Designing a nanobody against the RUN domain of rat DENN domain-containing protein 5A

The starting design was a 124-residue nanobody (VHH), modeled against a largely helical surface on the RUN domain of rat DENN domain-containing protein 5A.

Target sequence: TLLLCGECGLVSALEQAFQHGFKSPRLFKNVFIWDFLEKAQTYYETLEQNDVVPEENWHTRARNFCRFVTAVNNTPRNIGKDGKFQMLVCLGARDHLLHHWIALLADCPITAHMYEDVALIKDHTLVNSLIRVLQTLQEFNITLDTS

Starting nanobody: EVQLLESGGGEVQPGGSLRLSCAASGFTLSKARMSWYRQAPGKQREWVSYINPADTISYAESVKGRFTISRDNAKNTLYLQMSSLRAEDTAVYYCAKLPGYSDPEDVNNPDIVWGQGTLVTVKP

Here is the predicted structure of the unmutated complex.
């Protein structure tokens, strides 16, 4: 189980949220949530520096997302695409980054392509509620270290 | 510098239509979360409509079916097409650029960038 986050149900909840309305457009090939995340990574890595308006660390948060996706892809263990998603969620929960990443993904043009219009990630009210819940989890600061 | 300039307000008869425009400068509008708001005399400013970079669009219940938000990326301009206007739609309408994490309905968020507003009057 991935293990470090397995007991809180957060991974399962986010899997359901990202699966809601997700397209599998190819007749003979499954498309995974991890494939969507990699396409979003590619989009943000190619984003031009010429978007010159400073927005609340938006570019820093996009680079942060990309670094974590790369780090998960570079893990030496063969954990599959679902395992990679779970690892990313656990790392984001540990570092209090999930709400930043949800906001990025809700605004990402890749989302327009890969999700049906009824998807949770395309419903700004539901996305804002999810972000507020994730921010609230950050404020409760659950420390499970060895001390 | 981020600037938002609204135009297109005026007087209209009930049942009429207006199209509001918001010319944006200092940022790429298509990569921002954008909204329209309105403030009637003596009332709190309220959210009207929202569009984000993924083309997710939503509307307040009171305007759903009558108002349409859109943008023209080549002109860096946001629009609000209003139809079937009613007396209760009379308000100053504001274009707004939202920060990345905000609830659009939280109008007190200090990171919202507001335009100066354009007055829409629907005659009784």
């Amino acid at each position: 189980t991935l293990l470090l986050c397995g007991e809180c149900g957060l991974v399962s909840a986010l899997e359901q949220a990202f699966q809601h309305g997700f397209k599998s457009p190819r007749l003979f090939k499954n498309v995974f949530i991890w494939d969507f995340l990699e396409k979003a990574q590619t989009y943000y890595e190619t984003l031009e520096q010429n978007d010159v308006v400073p927005e609340e660390n938006w570019h820093t948060r996009a680079r942060n997302f990309c670094r974590f996706v790369t780090a998960v892809n570079n893990t030496p263990r063969n954990i599959g695409k679902d395992g990679k998603f779970q690892m990313l969620v656990c790392l984001g929960a540990r570092d209090h980054l999930l709400h930043h990443w949800i906001a990025l993904l809700a605004d990402c043009p890749i989302t327009a392509h890969m999700y049906e219009d009824v998807a949770l990630i395309k419903d700004h009210t539901l996305v804002n509620s999810l972000i507020r819940v994730l921010q609230t989890l950050q404020e409760f600061n659950i420390t499970l270290d060895t001390s | 510098e981020v600037q938002l300039l609204e135009s297109g307000g005026g007087e209209v008869q009930p049942g009429g239509s207006l199209r509001l425009s918001c010319a944006a400068s200092g940022f790429t509008l298509s990569k921002a979360r954008m909204s329209w708001y309105r403030q009637a005399p003596g009332k709190q400013r309220e959210w009207v409509s929202y569009i984000n970079p993924a083309d997710t669009i939503s509307y307040a219940e009171s305007v759903k079916g009558r108002f349409t938000i859109s943008r023209d990326n080549a002109k860096n301009t946001l629009y609000l097409q209003m139809s079937s206007l009613r007396a209760e739609d009379t308000a100053v309408y504001y274009c707004a650029k939202l920060p990345g994490y905000s609830d659009p309905e939280d109008v007190n968020n200090p990171d919202i960038v507001w335009g100066q507003g354009t007055l829409v009057t629907v005659k009784p």

All structures and binding effects described here were computed, and none was tested by experiment. Numbering runs sequentially along each chain rather than by an antibody scheme, and residues belong to the binder unless marked as the target's.

All three binding loops met the target. In CDR1, T28 hydrogen-bonded to target D51, while K31 formed a salt bridge with it and lay against target L47. Target D107 was a hub, with a salt bridge from R33 and, from CDR2, a hydrogen bond from N52 and close contact with P53 and A54. Nearby, T56 rested on target K122. Another cluster surrounded target H124: framework W47, Y50 and S58 of CDR2, and P104 of CDR3. Also in CDR3, Y101 reached target R61, H100 and A103. Each mutant was made from, and compared with, the best design so far, called the working design.

1. The edits were P53K and K97R, and the predicted hold on the target was looser. P53 in CDR2 had rested against target D107, while K97 in CDR3 had only grazed target V53 and E55. The mutant could not be placed reliably, so its contacts were unknown, and neither edit could be blamed alone.

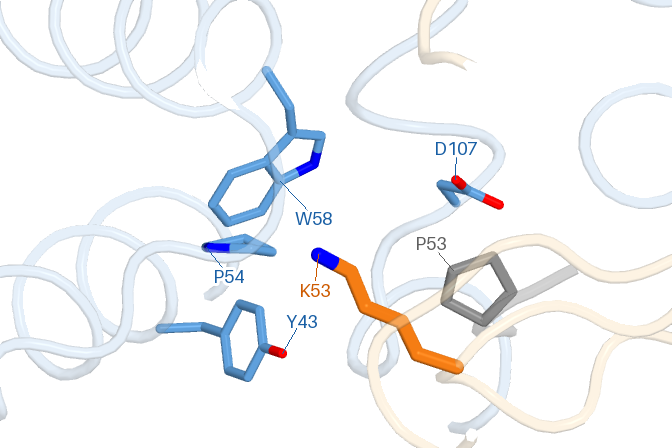
P53K near target Y43, P54, W58 and D107, with the old side chain gray, the new one orange and target residues blue. The close-ups each come from a single predicted structure, whose polar contacts are dashed; a bond that most other predictions lack is treated as absent in the text.

2. With G100P on the binder, predicted affinity decreased relative to the working design. This CDR3 glycine had lightly touched target W58 and A103. Proline restricts a backbone far more than glycine does, but no dependable model of the complex emerged to show whether that mattered.

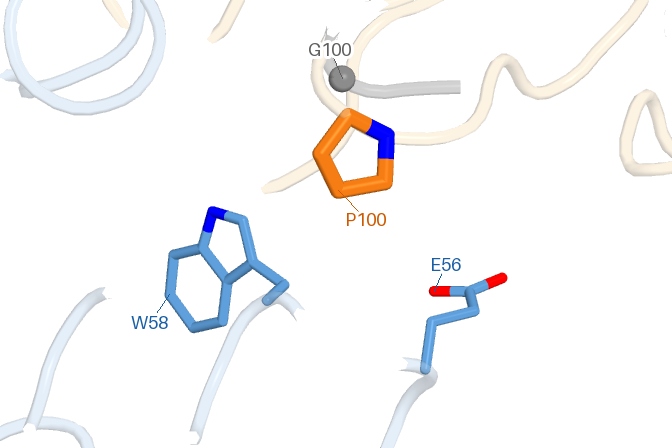
G100P beside target E56 and W58.

3. The verdict on A32Y was essentially unchanged predicted binding. A32 in CDR1 had made no lasting contact, whereas tyrosine lay along target V53, P54 and E55 and hydrogen-bonded to the backbone of the last. F27 also gained contact with target P54, and D103 with target N128. The extra contacts brought no clear advantage, and the edit was not kept.

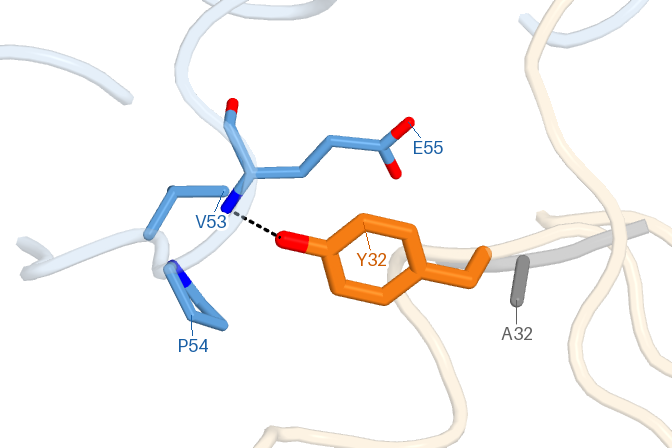
A32Y with target V53, P54 and E55.

4. The edit was K31D, and the modeled hold loosened. The CDR1 lysine had touched target L47 and paired with the negative charge of target D51. Aspartate could not make that salt bridge and might have been repelled in this setting, though the mutant's position was too uncertain to confirm it.

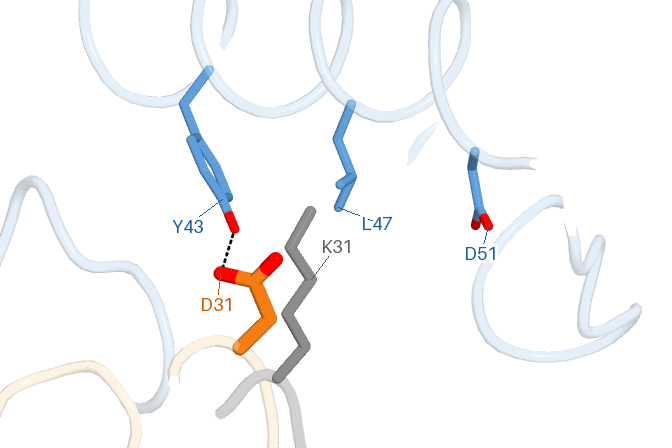
K31D near target Y43, L47 and D51.

5. For the E105L mutant, computed affinity fell below that of the working design. E105 in CDR3 had no persistent partner on the target, and the leucine version gave no trustworthy placement. The contacts did not explain the loss.

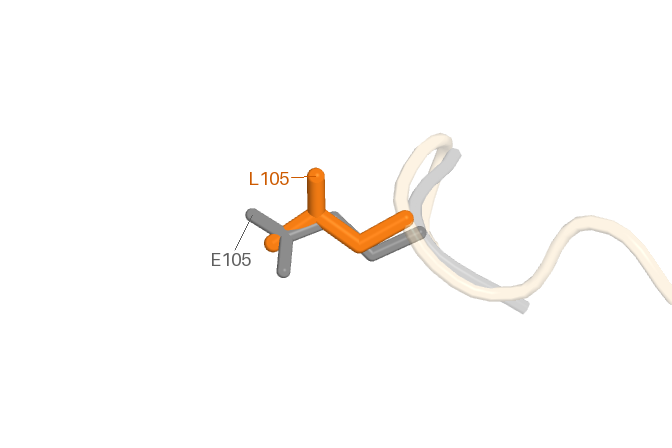
E105L, with no target residue close enough to be drawn.

6. The verdict on K31D, G100P and I112N together was improved predicted binding. D31 gave up the salt bridge to target D51 and only brushed target Y43 and L47, while P100 settled against target W58. Position 112 in CDR3 made no stable contact before or after. K31D and G100P had each been unfavorable alone, so their effects apparently depended on context, although no mutant separated their pairing from the influence of I112N. All three edits entered the working design.

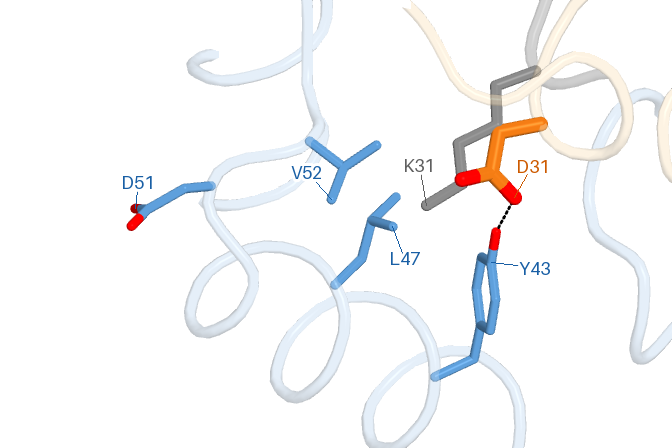
K31D with target Y43, L47, D51 and V52.

7. The edits were D31V and P100G, and the predicted hold tightened. Valine sat against target L47, V52 and P54, a nonpolar patch that plausibly suited it better than a charged aspartate. The restored glycine exchanged contact with target W58 for a backbone hydrogen bond to target E55, and K97 bonded to the backbone of target P54. Y101 moved away from target H100 toward target V127 and the backbone of target H124. Neither edit could be credited alone, and both were carried forward.

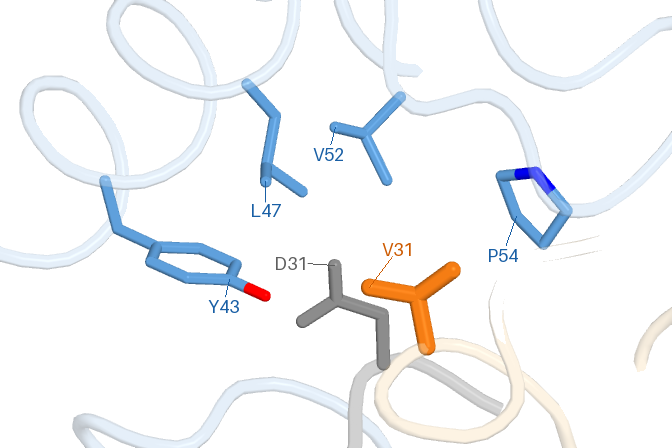
D31V among target Y43, L47, V52 and P54.

8. With Y101M on the binder, predicted affinity increased greatly over the working design. The CDR3 tyrosine had lain against target A103, V127, N128 and I131, hydrogen-bonding to the backbone of target H124. Methionine instead nestled against target H99, H100 and A103, and D103 gained a hydrogen bond to target N128. A flexible, nonpolar chain probably fitted this helical surface better than a rigid ring. The gain came even though V31 lost contact with target L47, and A54 with target D107. Y101M joined the working design.

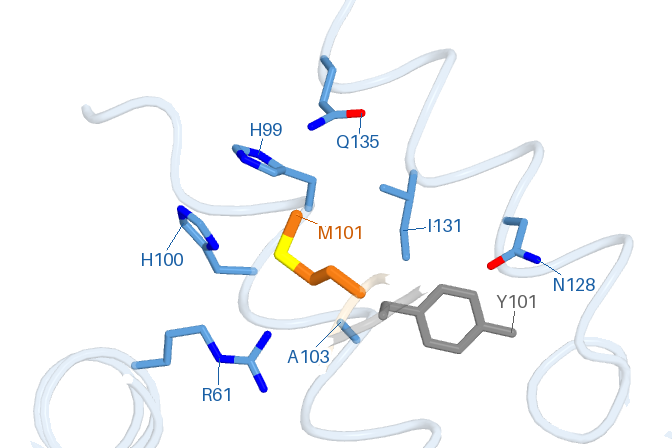
Y101M with target R61, H99, H100, A103, N128 and I131.

9. The verdict on N52S, T56N and M101Y was sharply reduced predicted binding. In CDR2, N52 had hydrogen-bonded to target D107 and the backbone of target A106, and T56 had leaned on target K122. Serine may have been too short to keep those bonds, but the methionine against target H99, H100 and A103 was removed as well. With no reliable placement, the causes could not be separated.

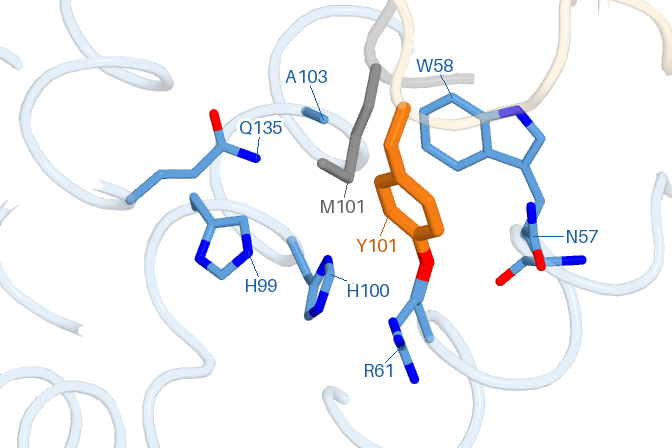
M101Y near target W58, R61, H99, H100 and A103.

10. The edits were S58T, M101Y and E105D, and the modeled hold was much looser. In the working design, S58 and E105 both hydrogen-bonded to target H124, and neither replacement kept a stable contact. Y101 bonded to that histidine itself but left target H99 and H100. W47 also parted from target H124, and D103 from target N128. Even conservative substitutions had failed to preserve the polar contacts, although the tyrosine might have caused much of the disturbance.

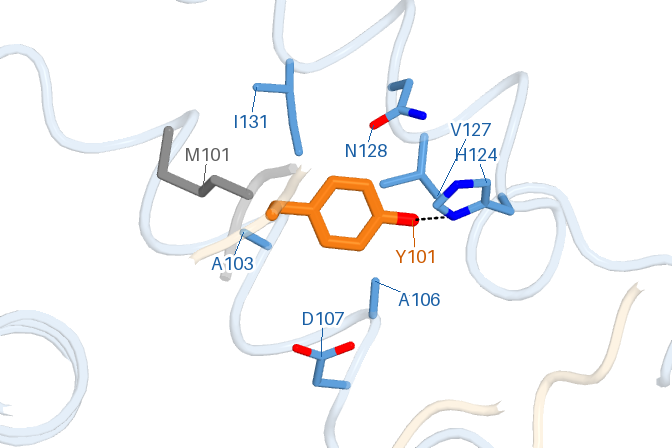
M101Y with target A103, H124, V127, N128 and I131.

11. For the A54I mutant, expected affinity dropped far below that of the working design. A54 in CDR2 had skimmed target A106 through P109, along with target T111 and A112. So many near neighbors suggested a space too tight for a larger, branched side chain, but the mutant had no well-defined placement in which to check for a clash.

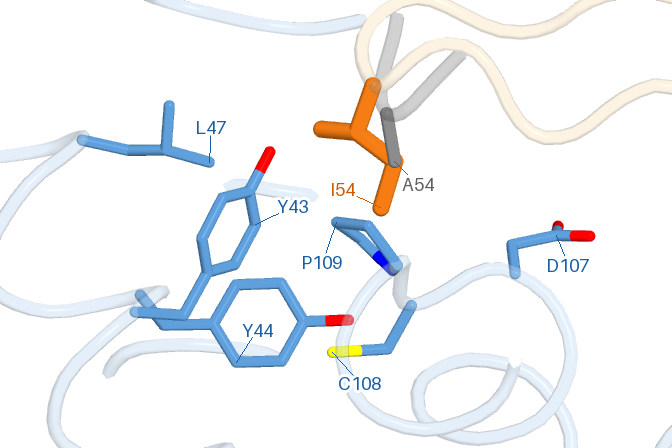
A54I, with the old binder laid onto the new pose, near target Y43, L47, D107, C108 and P109.

12. The verdict on V31F, D55E and M101Y was greatly reduced predicted binding. F31 covered target L47 as well as target V52 and P54, and binder position 55 had no lasting contact in either form. Y101 retained methionine's partners and added hydrogen bonds to target R61 and H100. However, the hydrogen bonds from K97, G100 and D103 to target P54, E55 and N128, respectively, disappeared. Accommodating the larger side chains may have displaced CDR3, and a new salt bridge from K97 to target E55 evidently did not compensate.

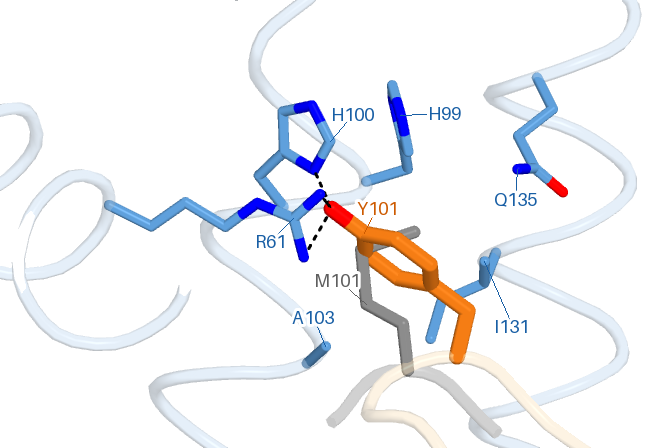
M101Y beside target R61, H99, H100 and A103.

13. The edits were P53A and S102V, and the predicted hold became far looser. A53 still touched target P109 but no longer target D107. S102 in CDR3 had grazed target N128, whereas valine found no regular partner. Farther away, V31 left target V52 and P54, and K97 lost its bond to the target backbone. These distant losses suggested a shift of the whole binder, which either edit could have caused.

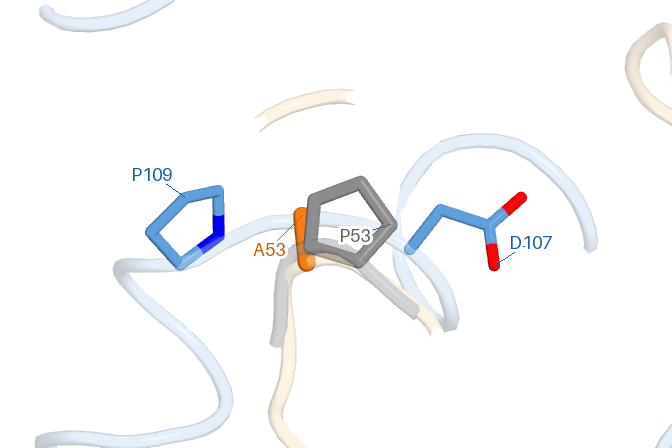
P53A with target D107 and P109.

14. With P53Y, A54W and P104S on the binder, computed affinity decreased steeply relative to the working design. Large aromatics replaced compact residues beside target D107 and P109, and serine replaced the proline resting on target H124. Crowding at CDR2 was a reasonable guess, but the edits came together and the complex could not be modeled with confidence.

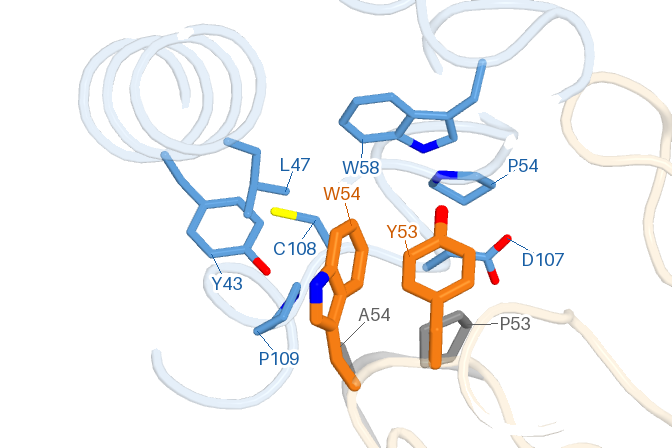
A54W and P53Y, with the old binder laid onto the new pose, near target Y43, W58, D107 and P109.

15. The verdict on P53N was much weaker predicted binding. Proline had fitted against target D107 and P109, and the asparagine mutant found no convincing position. This lone edit showed that P53 itself mattered in the models, perhaps because its ring both supplied a contact surface and shaped CDR2. That reading also fitted the mutants containing lysine, alanine or tyrosine there.

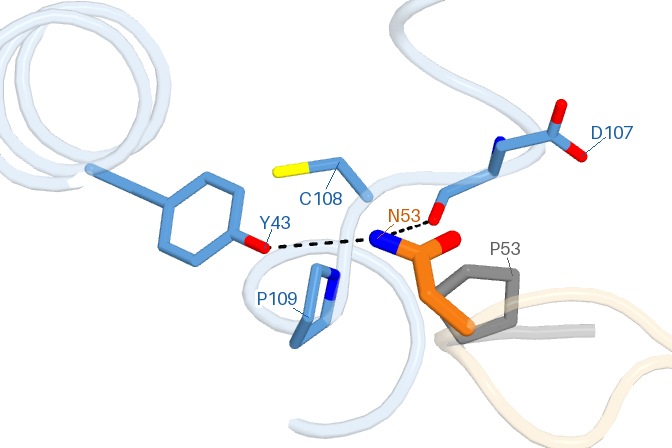
P53N near target Y43, D107, C108 and P109.

16. The edit was P104S, and the expected hold was much looser. Serine kept the contact with target H124 and even added a hydrogen bond to it. Yet W47 lost that histidine, M101 lost target A103, and D103 lost its bond to target N128, while E1 came near the like charge of target E56. The proline had probably held CDR3 in a shape that served its neighbors.

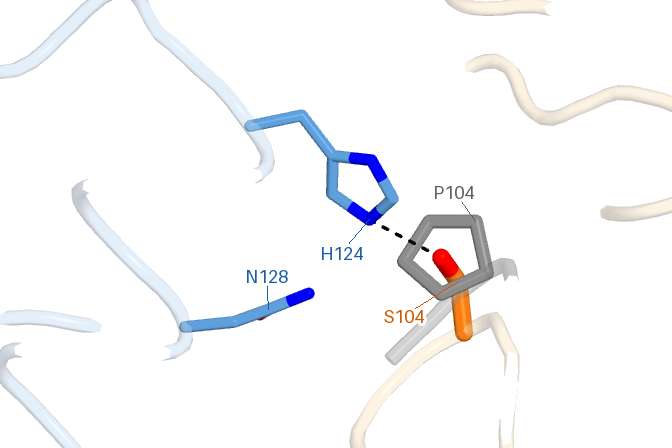
P104S with target H124 and N128.

17. For the mutant carrying G100P, M101Y and S102P, predicted affinity decreased relative to the working design. P100 lay against target E55 and R61, but glycine's backbone hydrogen bond was gone. Y101 contacted target H99, H100, A103 and I131, and P102 only skimmed target H124 and N128. R33 gained a salt bridge to target E55, while V31 and K97 lost target P54 and D103 lost its bond to target N128. The exchange appeared unfavorable overall, with no single edit isolated as the cause.

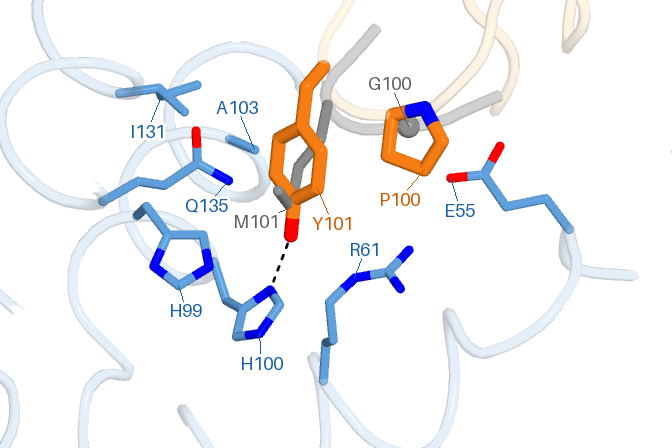
M101Y and G100P with target E55, R61, H99, H100, A103 and I131.

18. The verdict on R33N was strongly reduced predicted binding. The CDR1 arginine had pressed against target D107 and formed a salt bridge, whereas the shorter, neutral asparagine offered only a hydrogen bond. W47 also lost target H124, M101 lost target H100, and D103 lost its bond to target N128. Arginine's reach and charge seemed to anchor the wider interface.

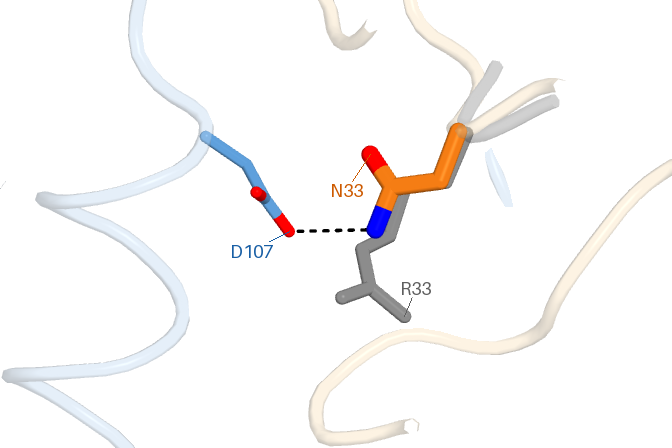
R33N beside target D107.

The best design overall was mutant 8, which differed from the start by K31V, Y101M and I112N. It was predicted to bind far better than the starting nanobody, with moderate confidence in its modeled interface.

Final nanobody: EVQLLESGGGEVQPGGSLRLSCAASGFTLSVARMSWYRQAPGKQREWVSYINPADTISYAESVKGRFTISRDNAKNTLYLQMSSLRAEDTAVYYCAKLPGMSDPEDVNNPDNVWGQGTLVTVKP

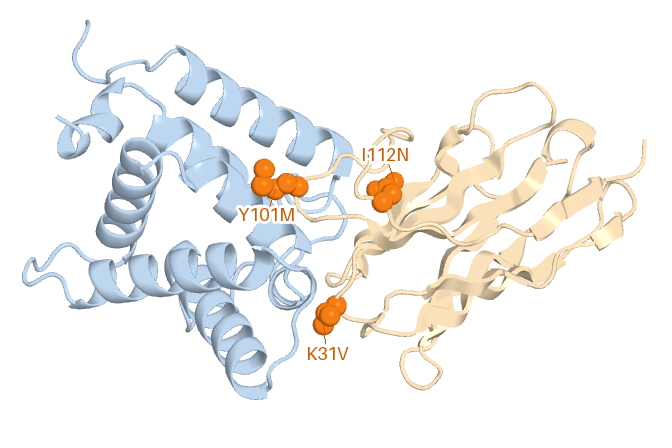
The whole final complex, with the target pale blue, the binder pale orange and the side chains that differ from the start as orange spheres.

For this target, the predictions favored flexible, nonpolar methionine at 101 against target H99, H100 and A103, the clearest gain from any single edit. Around target D107, they favored a long, positive R33, a hydrogen-bonding N52, proline at 53 and a small residue at 54. Target H124 was best served by contact from W47 and P104 and hydrogen bonds from S58 and E105, while acidic D103 engaged target N128 and R132. Along the target loop from V52 to E55, the preferred design used nonpolar V31, a hydrogen bond from K97 and the backbone of G100. Support for V31, N52 and S58 came only from combined edits, W47 and D103 were never varied, and the role of N112 remained unresolved.

The predictions argued against adding bulk at 54, replacing the prolines at 53 or 104, giving up arginine at 33, or returning to tyrosine at 101. They also gave little reason to pursue a new local contact at the expense of those already made elsewhere in the interface.